# Designing a minibinder against the oxoglutarate dehydrogenase inhibitor

This site mixes charged groups, exposed backbone and hydrophobic side chains across the target's strands and loops. A binder has to cover the nonpolar patches while giving the neighboring polar groups partners that compensate for the water it displaces.

The target is the oxoglutarate dehydrogenase inhibitor of Tetrasphaera australiensis, possibly a single domain of it: MAPADRPWLEIDGDRYPLIGPTTVLGRDTGASIILDDANISRRHCEIRVTADGPHLVARIKDLGSTNGTWVNGGRADSLLLKTGDRITIGQTALIFHAGRR

The starting design is a 93-residue minibinder: RETVRFDLAGFRVSARPPRRAPDRGTVTARIYPRGEDVSLFRDFADLYDDDGRPLTVAEALERMARRIETDPELRAAAVARLRAYRRELRASQ

All structures and outcomes here come from computational prediction of the interface, and none is measured. Changes are always made to the binder. Each variant is built from the reference, the leading design at that point, and compared with it.

## The Ser39 loop and helix 2

The variant with Ser39 to Ala and Glu88 to Leu is predicted to lose much of its affinity. In the reference, Ser39 pairs its backbone with target Arg15 and rests against Tyr16. Glu88 forms a salt bridge with target Arg6, touches Ile19 and hydrogen-bonds to the Gly20 backbone. The variant cannot be placed reliably on the target, so neither change can be singled out, and the starting design remains the reference.

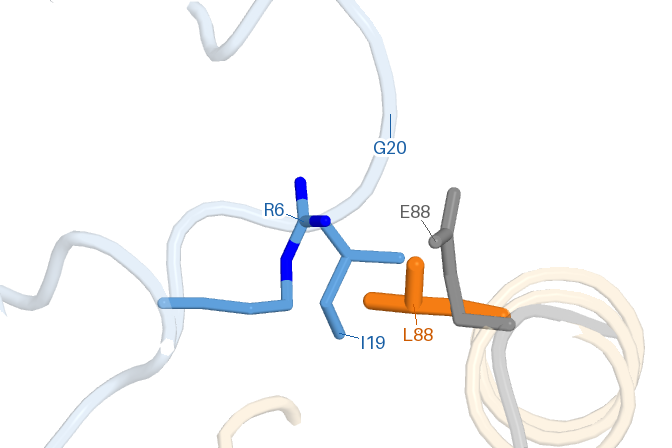
Glu88 to Leu near target Arg6, Ile19 and Gly20, with the variant laid onto the earlier pose, the old side chain gray, the new one orange and target residues blue. Throughout, dashed lines are the polar contacts of just the one model drawn; some don't hold up in repeat predictions, and the text doesn't count them.

## Strand 4

Asp43 to Phe and Phe44 to Arg, placed together in the reference, appear favorable to predicted binding. Asp43 has no lasting contact, whereas Phe43 lies against target Ile34. Arg44 gives up the contact Phe44 has with target Leu35, but stays against Asp36 and hydrogen-bonds to it through its own backbone. Binder Arg42 gains a backbone pairing with target Ile34, while binder Arg19 and Arg20 lose theirs with Asp12. The pair plausibly works by putting a ring beside a hydrophobic residue and a positive charge beside an acid. Both changes enter the reference.

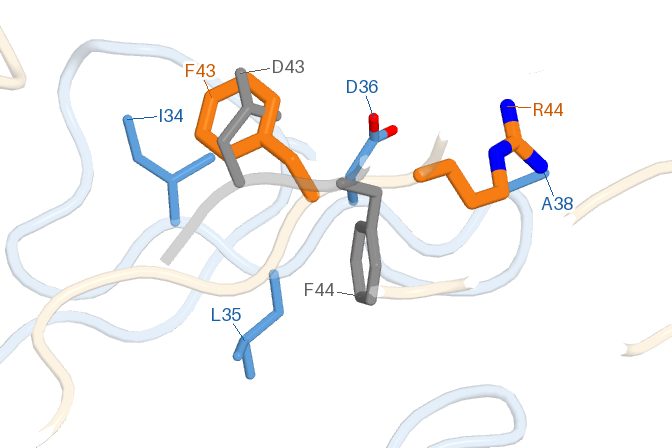
Asp43 to Phe and Phe44 to Arg beside target Ile34, Leu35 and Asp36.

Next to this reference, the Phe41 to His variant is expected to bind far worse. Phe41 only grazes target Tyr16 and Ile34, yet with histidine no dependable binding mode emerges. Such light contacts do not explain so large a loss. The change is dropped.

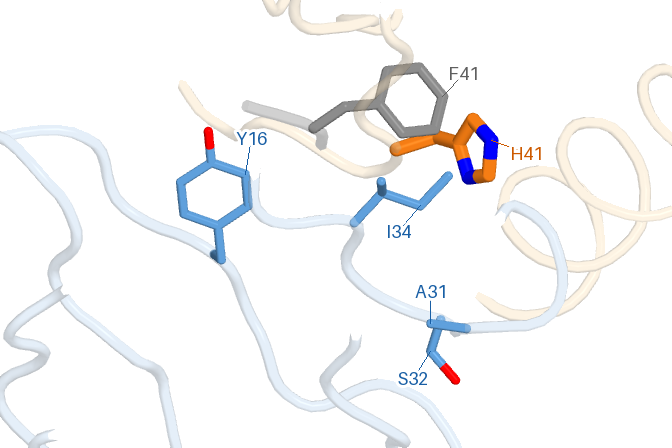
Phe41 to His near target Tyr16, Ser32 and Ile34.

## Strand 3, the Ser39 loop and helix 2

Under Arg30 to Asn and Arg81 to Leu, modelled binding is worse. Arg30 forms a salt bridge with target Asp14, which the shorter, neutral asparagine no longer contacts. Arg81 hydrogen-bonds to the backbone of target Pro17 and Ser32 and lies against Ile33. Leucine has no side-chain donor and merely touches Ser32. Binder Arg1 and Arg19 pick up salt bridges with Asp14, apparently without making up the loss. Both original arginines stay.

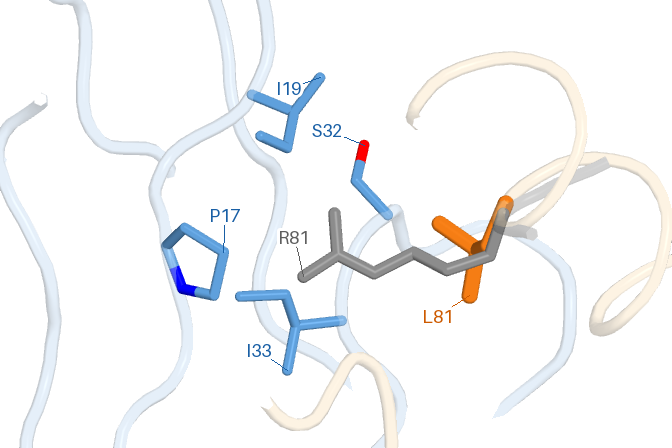
Arg81 to Leu among target Pro17, Ile19, Ser32 and Ile33.

Ser39 to Ala by itself is predicted to leave the design a poorer binder. Alanine keeps both the backbone pairing with target Arg15 and the contact with Tyr16, so the local contacts offer no explanation. Farther along, binder Arg42 loses a backbone hydrogen bond with target Asp36, which may mean that the serine helps position the following strand. Ser39 is retained.

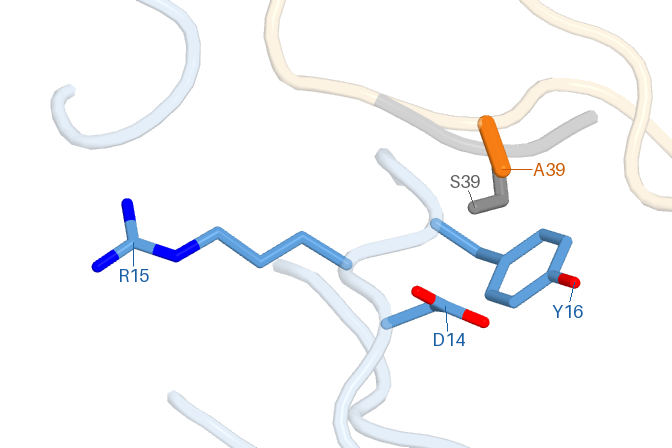
Ser39 to Ala alongside target Asp14, Arg15 and Tyr16.

The variant with Arg30 to Phe and Glu73 to Arg loses computed affinity by a wide margin. In the reference, Arg30 pairs with target Asp14 and Glu73 touches Thr29. The variant has no trustworthy placement. Removing the partner of Asp14 is a plausible cause, but the charge reversal at 73 could also contribute. Neither change is kept.

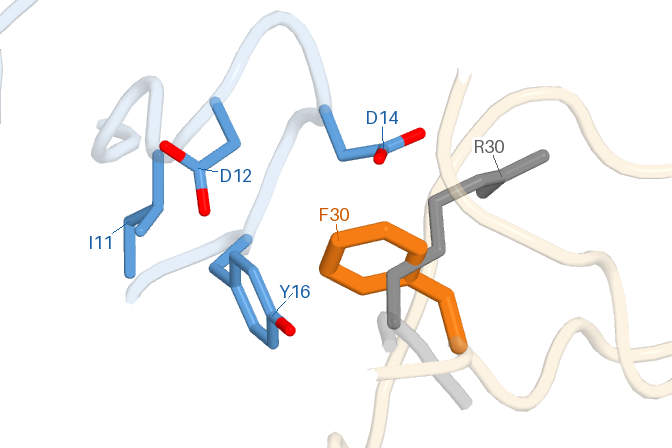
Arg30 to Phe near target Ile11, Asp12, Asp14 and Tyr16.

Combining Ser39 to Ala with Glu73 to Arg seems unfavorable to predicted binding. Ala39 again preserves the contacts of the serine, while Arg73 only brushes target Thr29. Binder Arg42 loses its backbone bonds to target Ile34 and Asp36. The outcome resembles that of Ala39 alone, so Arg73 shows no clear effect of its own. The reference stands.

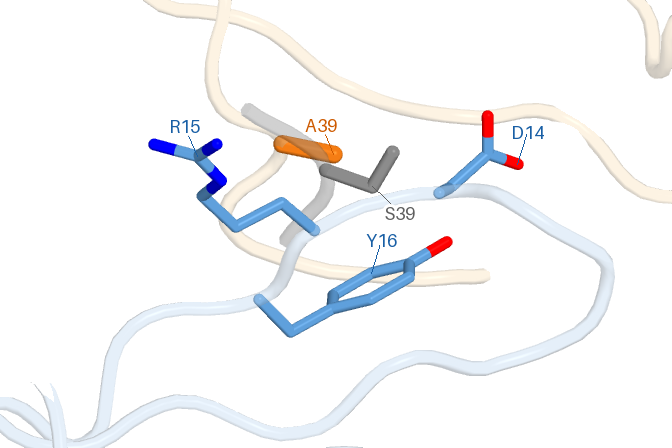
Ser39 to Ala, from the variant that also has Arg73, beside target Asp14, Arg15 and Tyr16.

## The far end of helix 2

Compared with the reference, the Glu88 to Leu variant is predicted to bind better. It gives up the salt bridge with target Arg6, but leucine still touches Arg6 and Ile19 and also reaches Pro3, as binder Tyr85 now does. Covering this nonpolar patch seems worth more than the ion pair, perhaps because surface charges are already well satisfied by water. Leu88 is carried forward. Its earlier showing alongside Ala39, before strand 4 was altered, illustrates how context can hide a useful change.

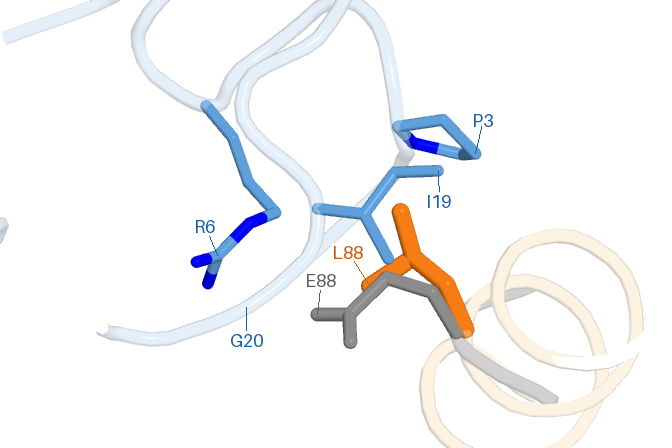
Glu88 to Leu facing target Pro3, Arg6, Ile19 and Gly20.

With Glu73 to Met and Leu89 to Phe, computed binding is much worse. Met73 loses the contact with target Thr29. Phe89 extends the contact Leu89 has with target Pro3 to Met1 and Ala2, while binder Pro18 leaves target Asp12. A chain terminus is often mobile, so covering more of it may earn little, though the two changes cannot be separated. Both are discarded.

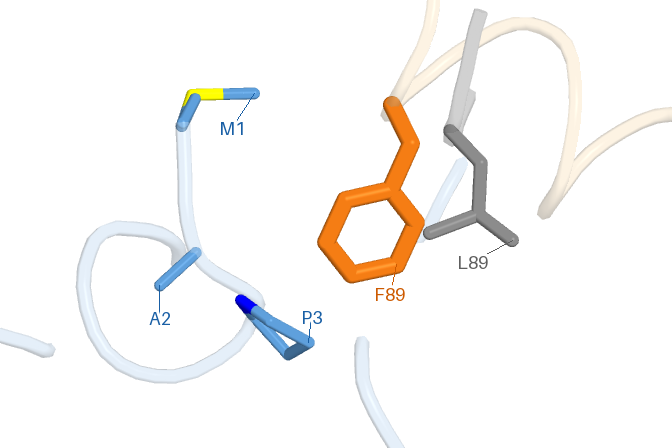
Leu89 to Phe at target Met1, Ala2 and Pro3.

## The strands and their helix 2 neighbors

Arg30 to Phe alone is predicted to make a much poorer binder. The ring lies against target Asp14 and Tyr16, but cannot replace the salt bridge. Binder Pro18, Glu73 and Arg81 also lose contacts with target Asp12, Thr29 and Ile19, respectively. This isolated change suggests that Asp14 needs a positive partner here, which fits the earlier Asn30 and Phe30 variants. Arg30 remains.

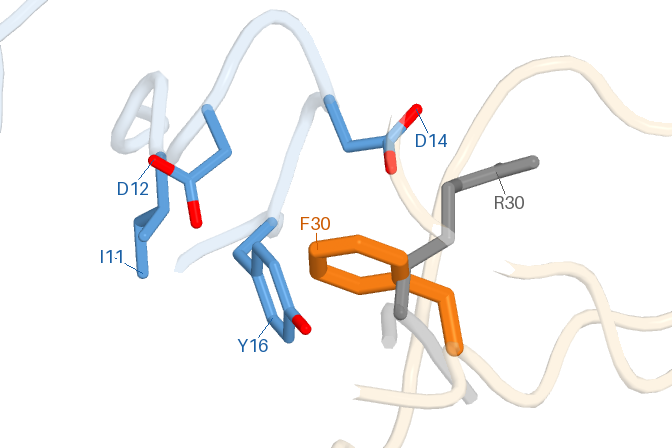
Arg30 to Phe as a single change, with target Asp12, Asp14 and Tyr16.

The variant with Leu40 to Phe and Glu73 to Ile shows a steep drop in predicted affinity. Leu40 sits against target Pro17 in the reference, and Glu73 against Thr29. The model settles on no convincing complex for the variant. A rigid ring might crowd Pro17, or a branched residue might suit the helix less well, but these are guesses. The reference is unchanged.

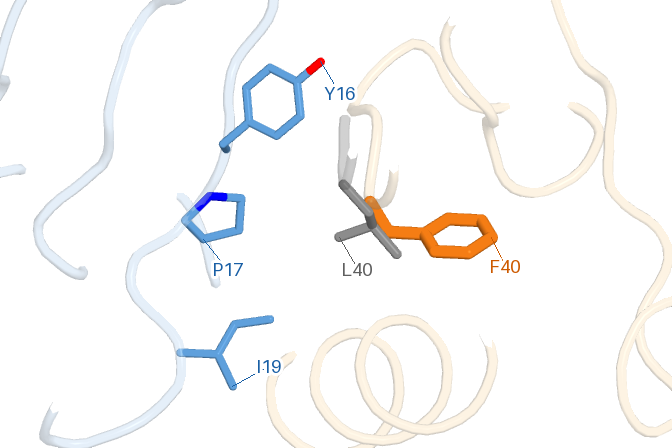
Leu40 to Phe near target Tyr16, Pro17 and Ile19.

Phe41 to Tyr together with Arg81 to Lys appears strongly unfavorable to modelled binding. Phe41 touches target Ile34, while Arg81 bonds to the Pro17 and Ser32 backbone and lies against Ile19 and Ile33. The variant's position on the target is unresolved. Lysine keeps the charge but lacks arginine's broad, flat hydrogen-bonding group, and tyrosine adds a hydroxyl to an already bulky ring. Either could matter, and neither is adopted.

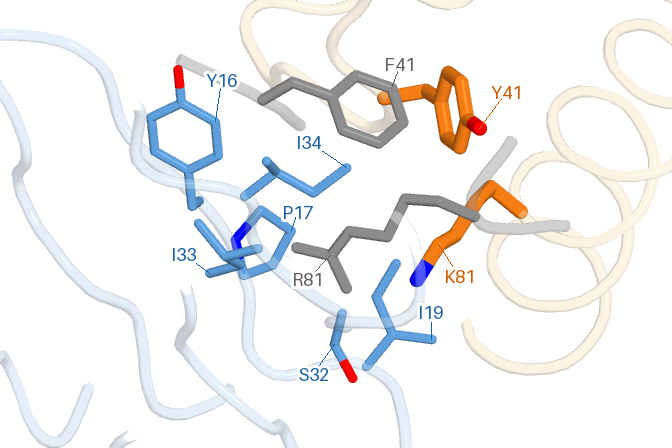
Phe41 to Tyr and Arg81 to Lys around target Pro17, Ile19, Ser32, Ile33 and Ile34.

Set beside the reference, the variant with Phe41 to Ser and Leu88 to Met is expected to bind better. Ser41 keeps the contact with target Ile34 and adds a hydrogen bond to its backbone. Met88 still covers target Arg6 and Ile19, though no longer Pro3. Given the His41 and Tyr41 results, polarity alone seems insufficient at 41, and a small donor may fit where a ring cannot. The gain belongs to the pair, and both join the reference.

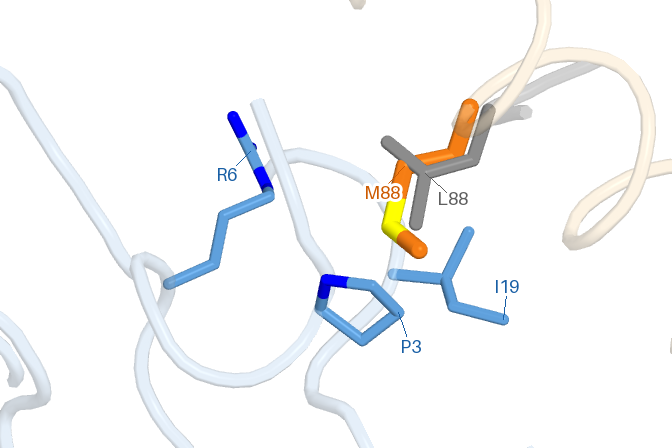
Leu88 to Met against target Pro3, Arg6 and Ile19.

Under Ser39 to Ala and Ser41 back to Phe, predicted binding is far worse. Ala39 holds the same contacts as before. Phe41 loses the hydrogen bond to target Ile34 and makes only glancing contact with it and Tyr16. This supports a role for the Ser41 hydroxyl, although Ala39 is itself unfavorable in an earlier variant. Both serines stay.

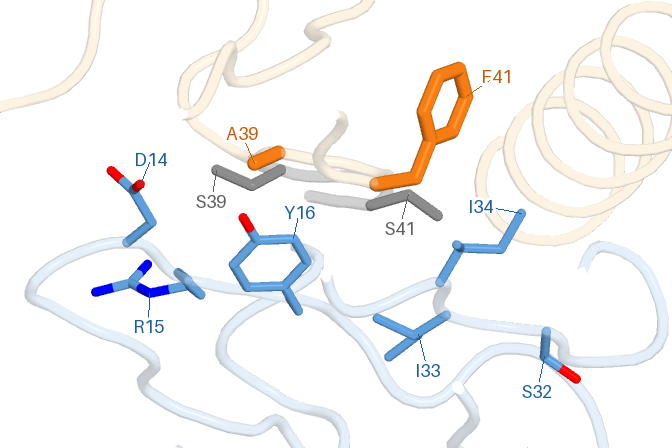
Ser39 to Ala and Ser41 to Phe near target Arg15, Tyr16 and Ile34.

## The binder's loops and nearby positions

Arg20 to Asp with Ala29 to Leu is predicted to leave a far weaker binder. Arg20 forms a salt bridge with target Asp12. Asp20 instead hydrogen-bonds to the backbone of Asp12 and Gly13, but brings its negative charge close to target Glu10. Binder Arg30 also loses target Asp14. Position 29 has no persistent target contact with either residue. Charge mismatch is the likelier cause, though an indirect effect of Leu29 remains possible. Neither change is carried forward.

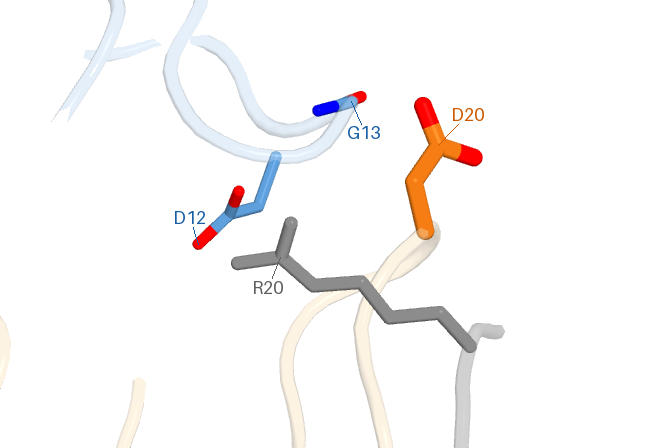
Arg20 to Asp at target Asp12 and Gly13, with the old binder laid onto the new pose.

The variant with Ser39 to Met and Glu73 to Ser loses a great deal of computed affinity. Met39 keeps its contacts with target Arg15 and Tyr16 and adds Asp14, while Ser73 scarcely reaches Thr29. Binder Ser41 loses its hold on target Ile34, and Arg42 leaves Ile11. As with alanine, replacing Ser39 coincides with lost contacts along strand 4, though Ser73 may share responsibility. The reference stands.

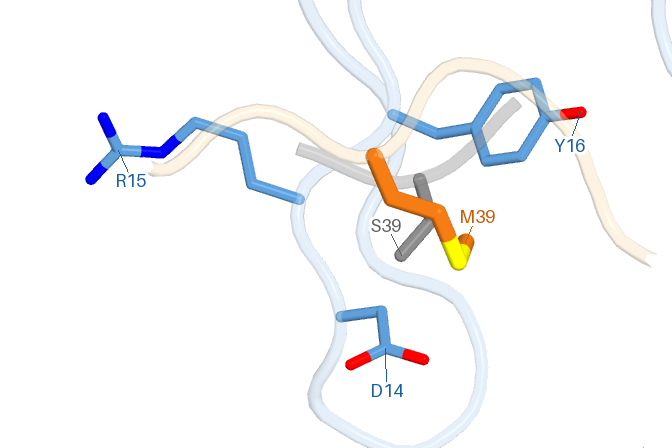
Ser39 to Met beside target Asp14, Arg15 and Tyr16.

## The whole interface

The best design overall is the Ser41 and Met88 variant, which also carries Phe43 and Arg44. It is predicted to bind far better than the starting design, and its interface is modelled with confidence.

Its sequence is: RETVRFDLAGFRVSARPPRRAPDRGTVTARIYPRGEDVSLSRFRADLYDDDGRPLTVAEALERMARRIETDPELRAAAVARLRAYRRMLRASQ

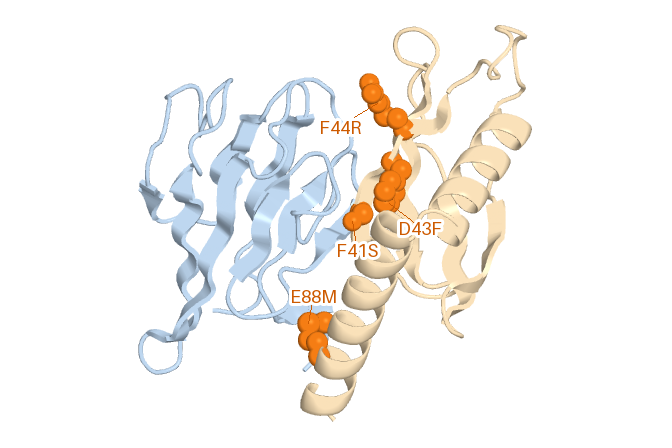
The final complex, with the target pale blue, the binder pale orange and side chains that differ from the start shown as orange spheres.

The predictions favor positive side chains facing the target's acids: binder Arg20 and Arg42 at Asp12, Arg30 at Asp14, and Arg44 at Asp36. Of these, only Arg30 is tested in isolation. They also favor serine at 39, where the binder pairs with the target Arg15 backbone, and serine at 41 to bond with the Ile34 backbone, while Phe43 covers that isoleucine.

On helix 2, the preferred designs keep Arg81 to bond with the target Pro17 backbone, and Tyr85 against Ile19. Position 88 is best served by a nonpolar residue, leucine or methionine, over target Arg6 and Ile19. Glu73 stays at target Thr29, although its own contribution is unresolved.

The predictions argue against neutral residues at 30, an acid at 20, replacing Ser39, and histidine or tyrosine at 41. Phenylalanine at 40 or 89 and substitutes for Arg81 also fare poorly, though each appears only alongside another change.